Q: What surface does this antibody Fv cover on its target, a bacterial DUF3846 domain-containing protein?

Target: MTATTAGYRALLVPAALDQPIRDIVIADNGDDGLADLRRHINCNYIEHVTGPRCSLWVDEEGAISAPPRPSNPRIDRLLHRTDGWSIRGNVVITGRTTADGETGSLPAEDAARLMQELAR

Starting binder: VH: QVQLQQSGAELVKPGASVKLSCTPSGFDFTEVYIQWVKQRPEQGLEWIGRINLESGVAKYDPKFQGKATITADTSSNTAYLQLSSLTSEDTAVYYCASPDEDDSTYDAFAYWGQGTTVTVSS VL: DIEMTQSPSSLGVSVGEKVTMSCKSSQNLYSKIFEASLLAWYQQKPGQSPKLLIYWADTRHSGVPDRFTGTGSGTDFTLTISSVKAEDLAVYYCQQYLIYTLTFGAGTKLELK

A: It spans strands, loops and neighbouring helices. All structures and outcomes here are computed predictions, untested by experiment. H: and L: mark the binder's heavy and light chains, target residues have no prefix, and numbering is sequential along each chain. Each variant builds on the baseline, the best design so far.

Q: H:tyrosine 106 to leucine comes with L:serine 31 to glutamine. The tyrosine rests on Thr50, and the serine grazes Leu78 and Leu79. Gain, loss or neutral?

A: A predicted loss. L:Gln31 settles against Leu79, but H:Leu106 only brushes His48 and Thr50, possibly costing useful contact.

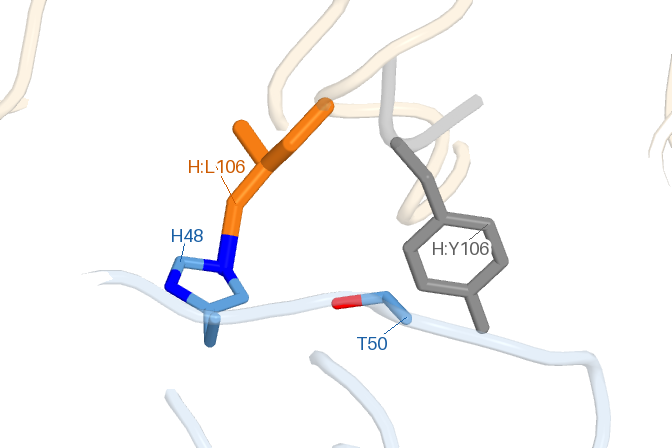
H:tyrosine 106 to leucine near His48 and Thr50, with the old side chain gray, the new orange and target residues blue. In every panel, a dashed line is a polar contact in that particular model; the text follows the consensus of the predictions, so the two can differ.

Q: Take H:glutamate 31 to asparagine with H:serine 104 to tryptophan, where the originals skim His48 and Arg96 respectively. Is binding less or more avid?

A: Less avid, as modelled. H:Asn31 has no lasting contact, while H:Trp104 lies against Arg96 and Thr98. These contacts don't explain the decline.

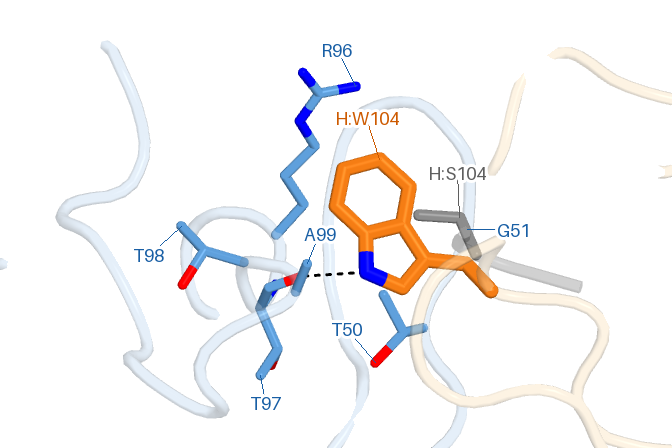
H:serine 104 to tryptophan near Arg96 and Thr98.

Q: H:Tyr33 grazes Ile46, Glu47, His48 and Glu60, and H:Arg50 forms salt bridges with both glutamates. Can I order H:tyrosine 33 to leucine with H:arginine 50 to asparagine without losing binding?

A: No, predicted binding drops. Neither replacement holds a contact, and removing a positive charge beside the glutamates plausibly hurts.

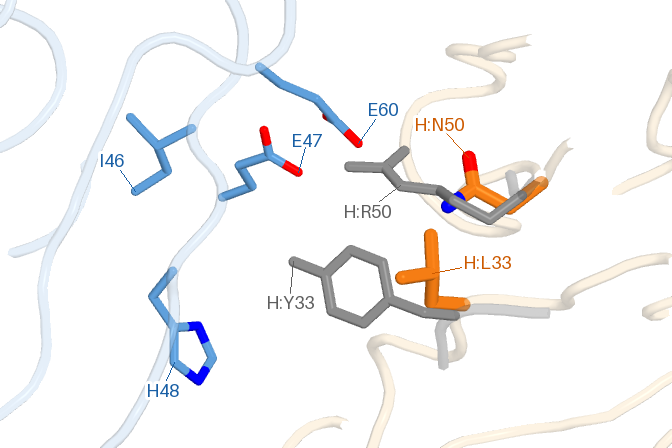
H:tyrosine 33 to leucine and H:arginine 50 to asparagine near Glu47, His48 and Glu60.

Q: What would you expect from H:glutamate 31 to glutamine with L:isoleucine 99 to threonine? The glutamate skims His48, and the isoleucine leans on His80.

A: Stronger predicted binding, making this the baseline. H:Gln31 hydrogen-bonds to the Ile46 backbone, L:Thr99 meets Asp83, and L:Leu98 gains contact with Leu79. The amide's bond or the smaller, polar threonine could be responsible.

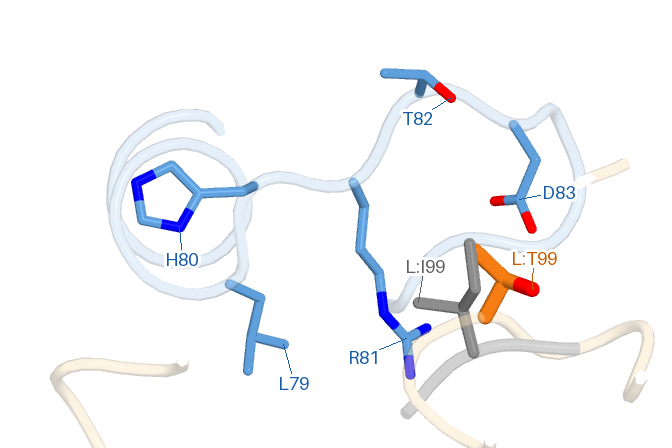
L:isoleucine 99 to threonine near His80 and Asp83.

Q: H:Glu101 brushes His48 and Thr50. L:Ile33 nestles among Leu56, Ile75, Leu78, Leu79 and Leu114, its backbone bonded to Arg113. What is the impact of H:glutamate 101 to leucine with L:isoleucine 33 to leucine?

A: Computed binding strength decreases. H:Leu101 only grazes His48. L:Leu33 keeps Leu56, Ile75 and Leu78 and moves its backbone bond to Leu78, while H:Gln31 loses its bond. Neither change can be blamed alone.

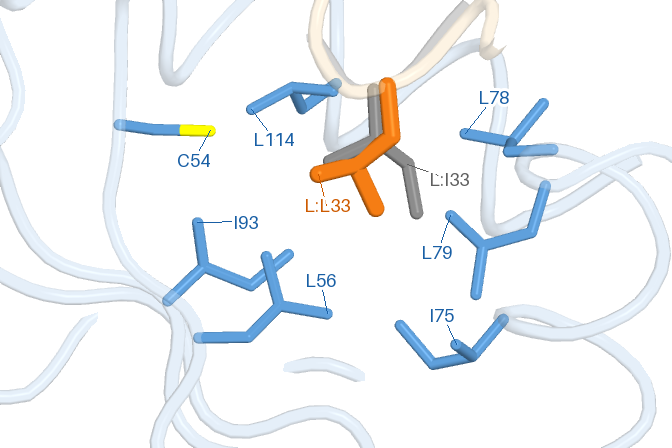
L:isoleucine 33 to leucine among Leu56, Ile75 and Leu78.

Q: H:Arg50 pairs with Glu47, and L:Glu35 with Arg53 and Arg113. How do H:arginine 50 to glutamine and L:glutamate 35 to serine affect the bound state?

A: It is greatly destabilised in the model. H:Gln50 loses contact, and L:Ser35 keeps just a hydrogen bond to Arg113. Neutral side chains probably cannot replace these salt bridges.

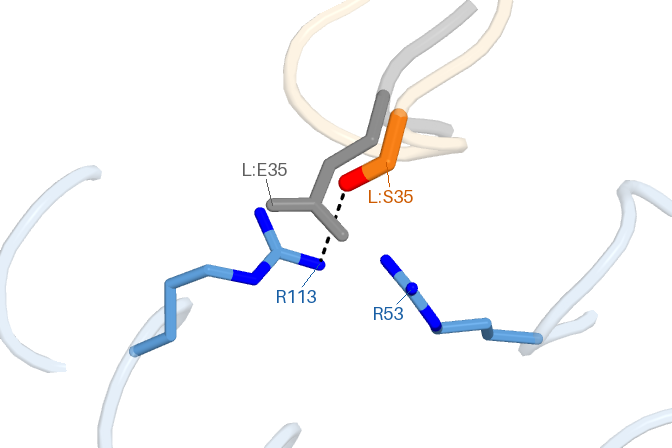
L:glutamate 35 to serine near Arg53 and Arg113.

Q: H:Tyr33 lightly meets the Glu47 region, and L:Ile33 occupies the leucine-rich pocket. How would you label H:tyrosine 33 to tryptophan with L:isoleucine 33 to alanine?

A: A large predicted loss. H:Trp33 rests on Glu47, but L:Ala33 touches only Leu78, probably leaving the hydrophobic pocket underfilled.

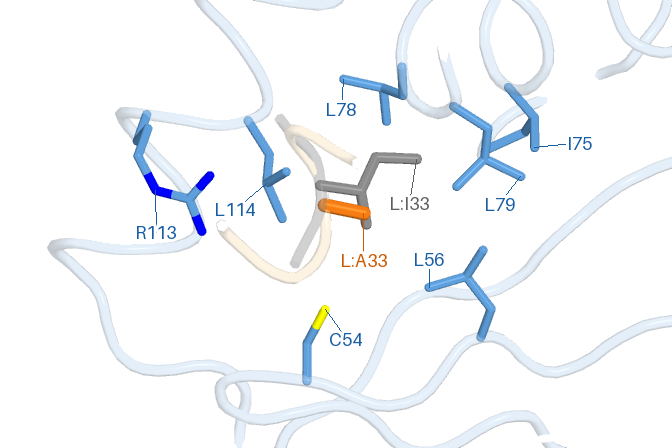
L:isoleucine 33 to alanine among Leu56, Leu78 and Leu114.

Q: H:Tyr106 now lies on Val49, with L:Ile33 in its pocket. Is binding less or more avid with H:tyrosine 106 to tryptophan and L:isoleucine 33 to tyrosine?

A: Less avid, by prediction. The binder shifts, and H:Trp106 merely skims Arg81. L:Tyr33 bonds to the backbone of Val49, Gly51, Cys54 and Leu56 but leaves Ile75 and Leu114. The larger rings may fit poorly.

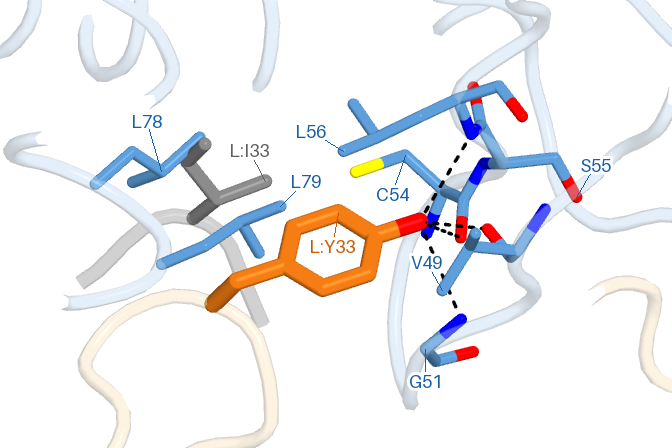
L:isoleucine 33 to tyrosine near Val49, Gly51, Cys54 and Leu56.

Q: Can I safely order H:arginine 50 to phenylalanine with L:glutamate 35 to glutamine? The originals pair with Glu47 and with Arg53 and Arg113 respectively.

A: No, predicted binding falls sharply. The complex cannot be placed reliably, so new contacts are unknown. Losing both charges is the likely cause.

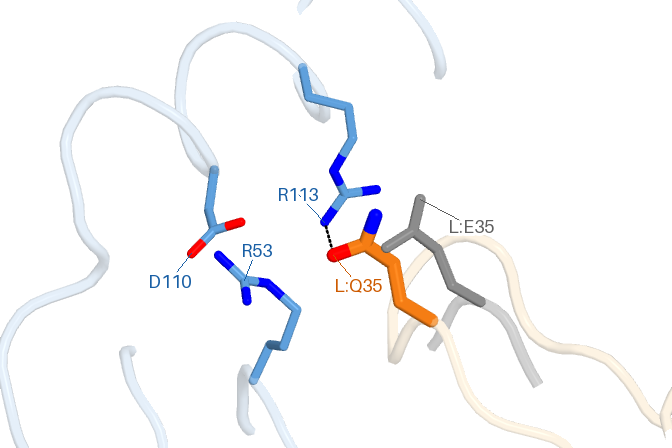
L:glutamate 35 to glutamine near Arg53, Asp110 and Arg113.

Q: What should H:tyrosine 106 to asparagine with L:leucine 98 to phenylalanine do? The tyrosine touches Val49, and the leucine Leu79 and Arg81.

A: Probably nothing to predicted binding, so the baseline stays. H:Asn106 hydrogen-bonds with Thr50 and L:Phe98 meets His80, perhaps offsetting the contacts given up.

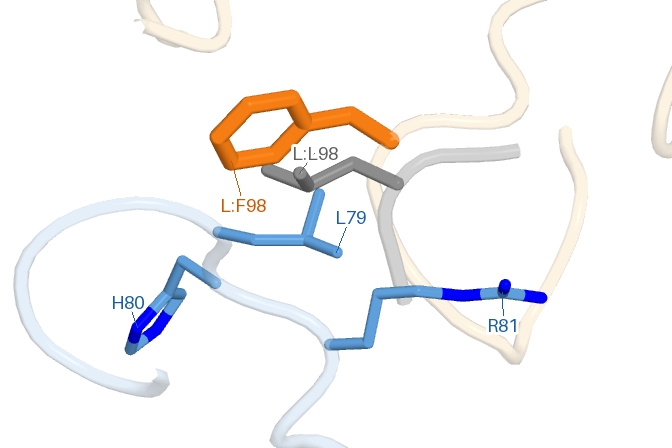
L:leucine 98 to phenylalanine near Leu79, His80 and Arg81.

Q: H:Ser55 touches Tyr45 and bonds to Glu60, while L:Tyr100 rests on Trp85. Identify the impact of H:serine 55 to glycine with L:tyrosine 100 to arginine.

A: Modelled binding strength decreases greatly. L:Arg100 still reaches Trp85, but H:Gly55 only brushes Tyr45, and H:Asn52 and H:Val57 also release Glu60. The serine hydroxyl may organise that cluster.

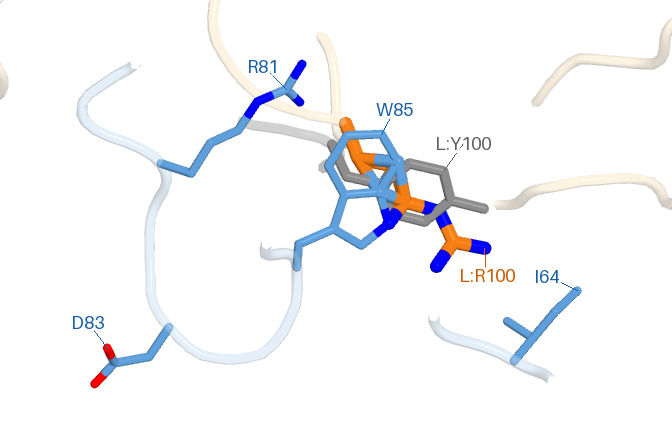
L:tyrosine 100 to arginine near Trp85.

Q: H:Ser104 sits on Thr50, and L:Glu35 bridges Arg53 and Arg113. What do H:serine 104 to threonine and L:glutamate 35 to glycine do to the bound state?

A: It is strongly destabilised in the prediction. H:Thr104 meets His48 instead, and L:Gly35 hardly reaches Pro52. The missing salt bridges again look costly.

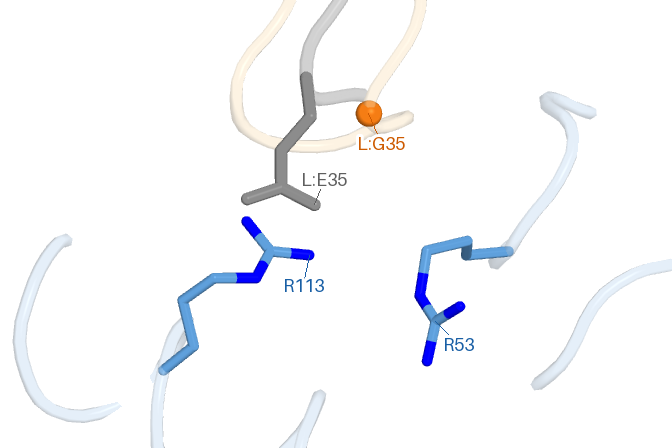
L:glutamate 35 to glycine near Arg53 and Arg113.

Q: L:Ile33 fills the pocket, and L:Thr101 grazes Asp83 and Trp85. Is L:isoleucine 33 to leucine with L:threonine 101 to proline a gain, loss or neutral?

A: A predicted gain, and the new baseline. L:Leu33 touches Leu56, Ile75 and Leu78, with backbone bonds to both Leu78 and Arg113. H:Tyr33, H:Ser104 and L:Ser31 gain bonds to the target backbone, although H:Gln31 loses its own. L:Pro101 makes no lasting contact but may stiffen its loop. The same leucine appeared in a weaker variant, so the accompanying change seems to matter.

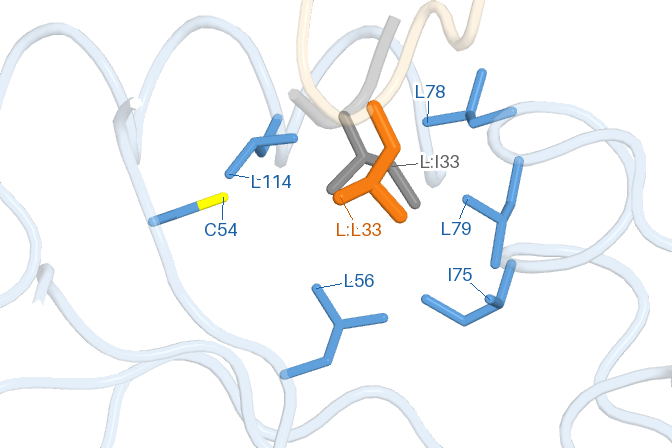
L:isoleucine 33 to leucine beside Leu56, Ile75 and Leu78.

Q: H:Lys59 pairs with Glu47, bonds to the Glu60 backbone and touches Trp85, whereas H:Asp107 has no stable contact. Is binding less or more avid with H:lysine 59 to phenylalanine and H:aspartate 107 to leucine?

A: Far less avid, as computed. H:Phe59 retains only Trp85, and H:Leu107 finds no partner. The lysine's charge and hydrogen bond are probably missed.

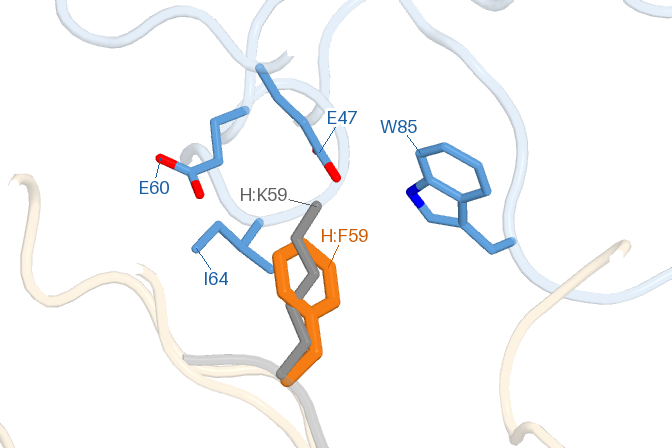
H:lysine 59 to phenylalanine near Glu47, Glu60 and Trp85.

Q: H:Ser104 bonds to Gly51 and Arg96. L:Phe34 contacts Val49, Gly51, Pro52, Cys54, Leu56 and Leu79. Can I order H:serine 104 to tyrosine with L:phenylalanine 34 to tyrosine without worry?

A: No, expect much weaker binding. H:Tyr104 lies against Thr50, Arg96 and Thr97 without the serine's bonds, and L:Tyr34 loses Val49, Leu56 and Leu79. Its hydroxyl may suit that greasy patch poorly.

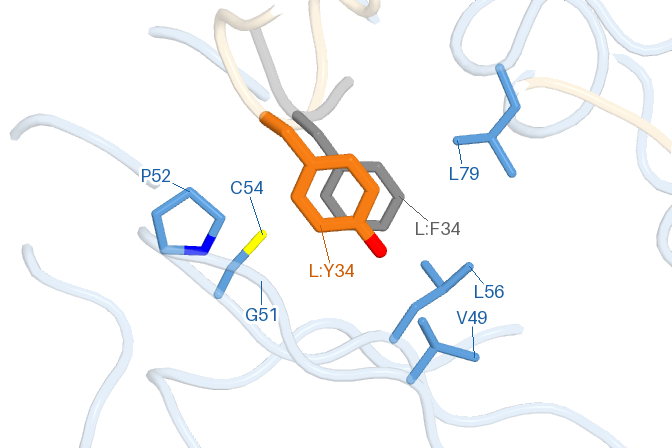
L:phenylalanine 34 to tyrosine near Val49, Pro52, Leu56 and Leu79.

Q: L:Lys32 touches Leu78 and pairs with Glu117, and L:Tyr100 rests on Trp85. What would L:lysine 32 to tyrosine with L:tyrosine 100 to arginine do?

A: Probably weaken binding, the model suggests. L:Tyr32 meets His80 but gives up Glu117. L:Arg100 keeps Trp85 and pairs with Glu47, apparently too little compensation.

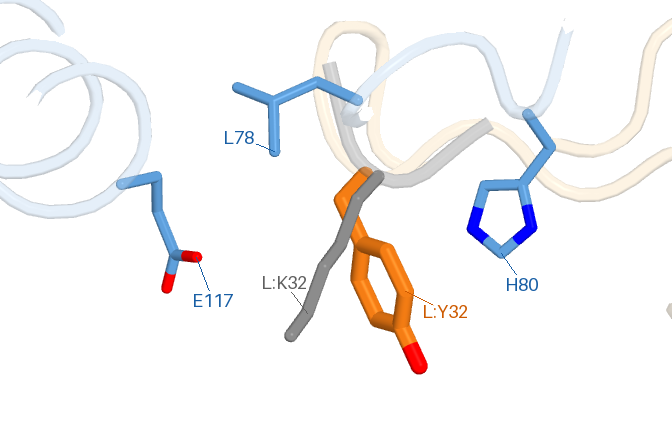
L:lysine 32 to tyrosine near Leu78, His80 and Glu117.

Q: Which design is best overall?

A: The one carrying H:Gln31, L:Leu33, L:Thr99 and L:Pro101. It is predicted to bind far better than the start, with a confidently modelled interface.

Final binder: VH: QVQLQQSGAELVKPGASVKLSCTPSGFDFTQVYIQWVKQRPEQGLEWIGRINLESGVAKYDPKFQGKATITADTSSNTAYLQLSSLTSEDTAVYYCASPDEDDSTYDAFAYWGQGTTVTVSS VL: DIEMTQSPSSLGVSVGEKVTMSCKSSQNLYSKLFEASLLAWYQQKPGQSPKLLIYWADTRHSGVPDRFTGTGSGTDFTLTISSVKAEDLAVYYCQQYLTYPLTFGAGTKLELK

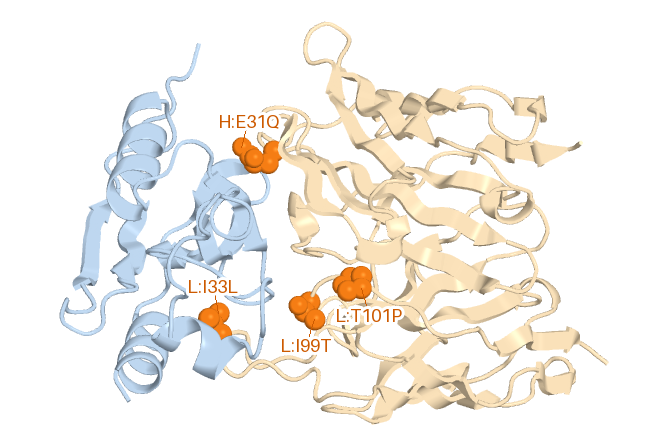
The final complex, with the target pale blue, the binder pale orange and changed side chains as orange spheres.

Q: What does this target want from a binder?

A: With changes always paired, individual roles remain inferences. The predictions favor positive H:Arg50 and H:Lys59 facing Glu47, and negative L:Glu35 facing Arg53 and Arg113. They favor a branched hydrophobic side chain at L:33 and phenylalanine at L:34 against the leucine-rich patch, small hydrogen-bonding serines at H:55 and H:104, and keeping L:Lys32 by Glu117 and L:Tyr100 on Trp85. They argue against neutralising those charges, placing alanine or tyrosine at L:33, adding a hydroxyl at L:34, or enlarging H:104.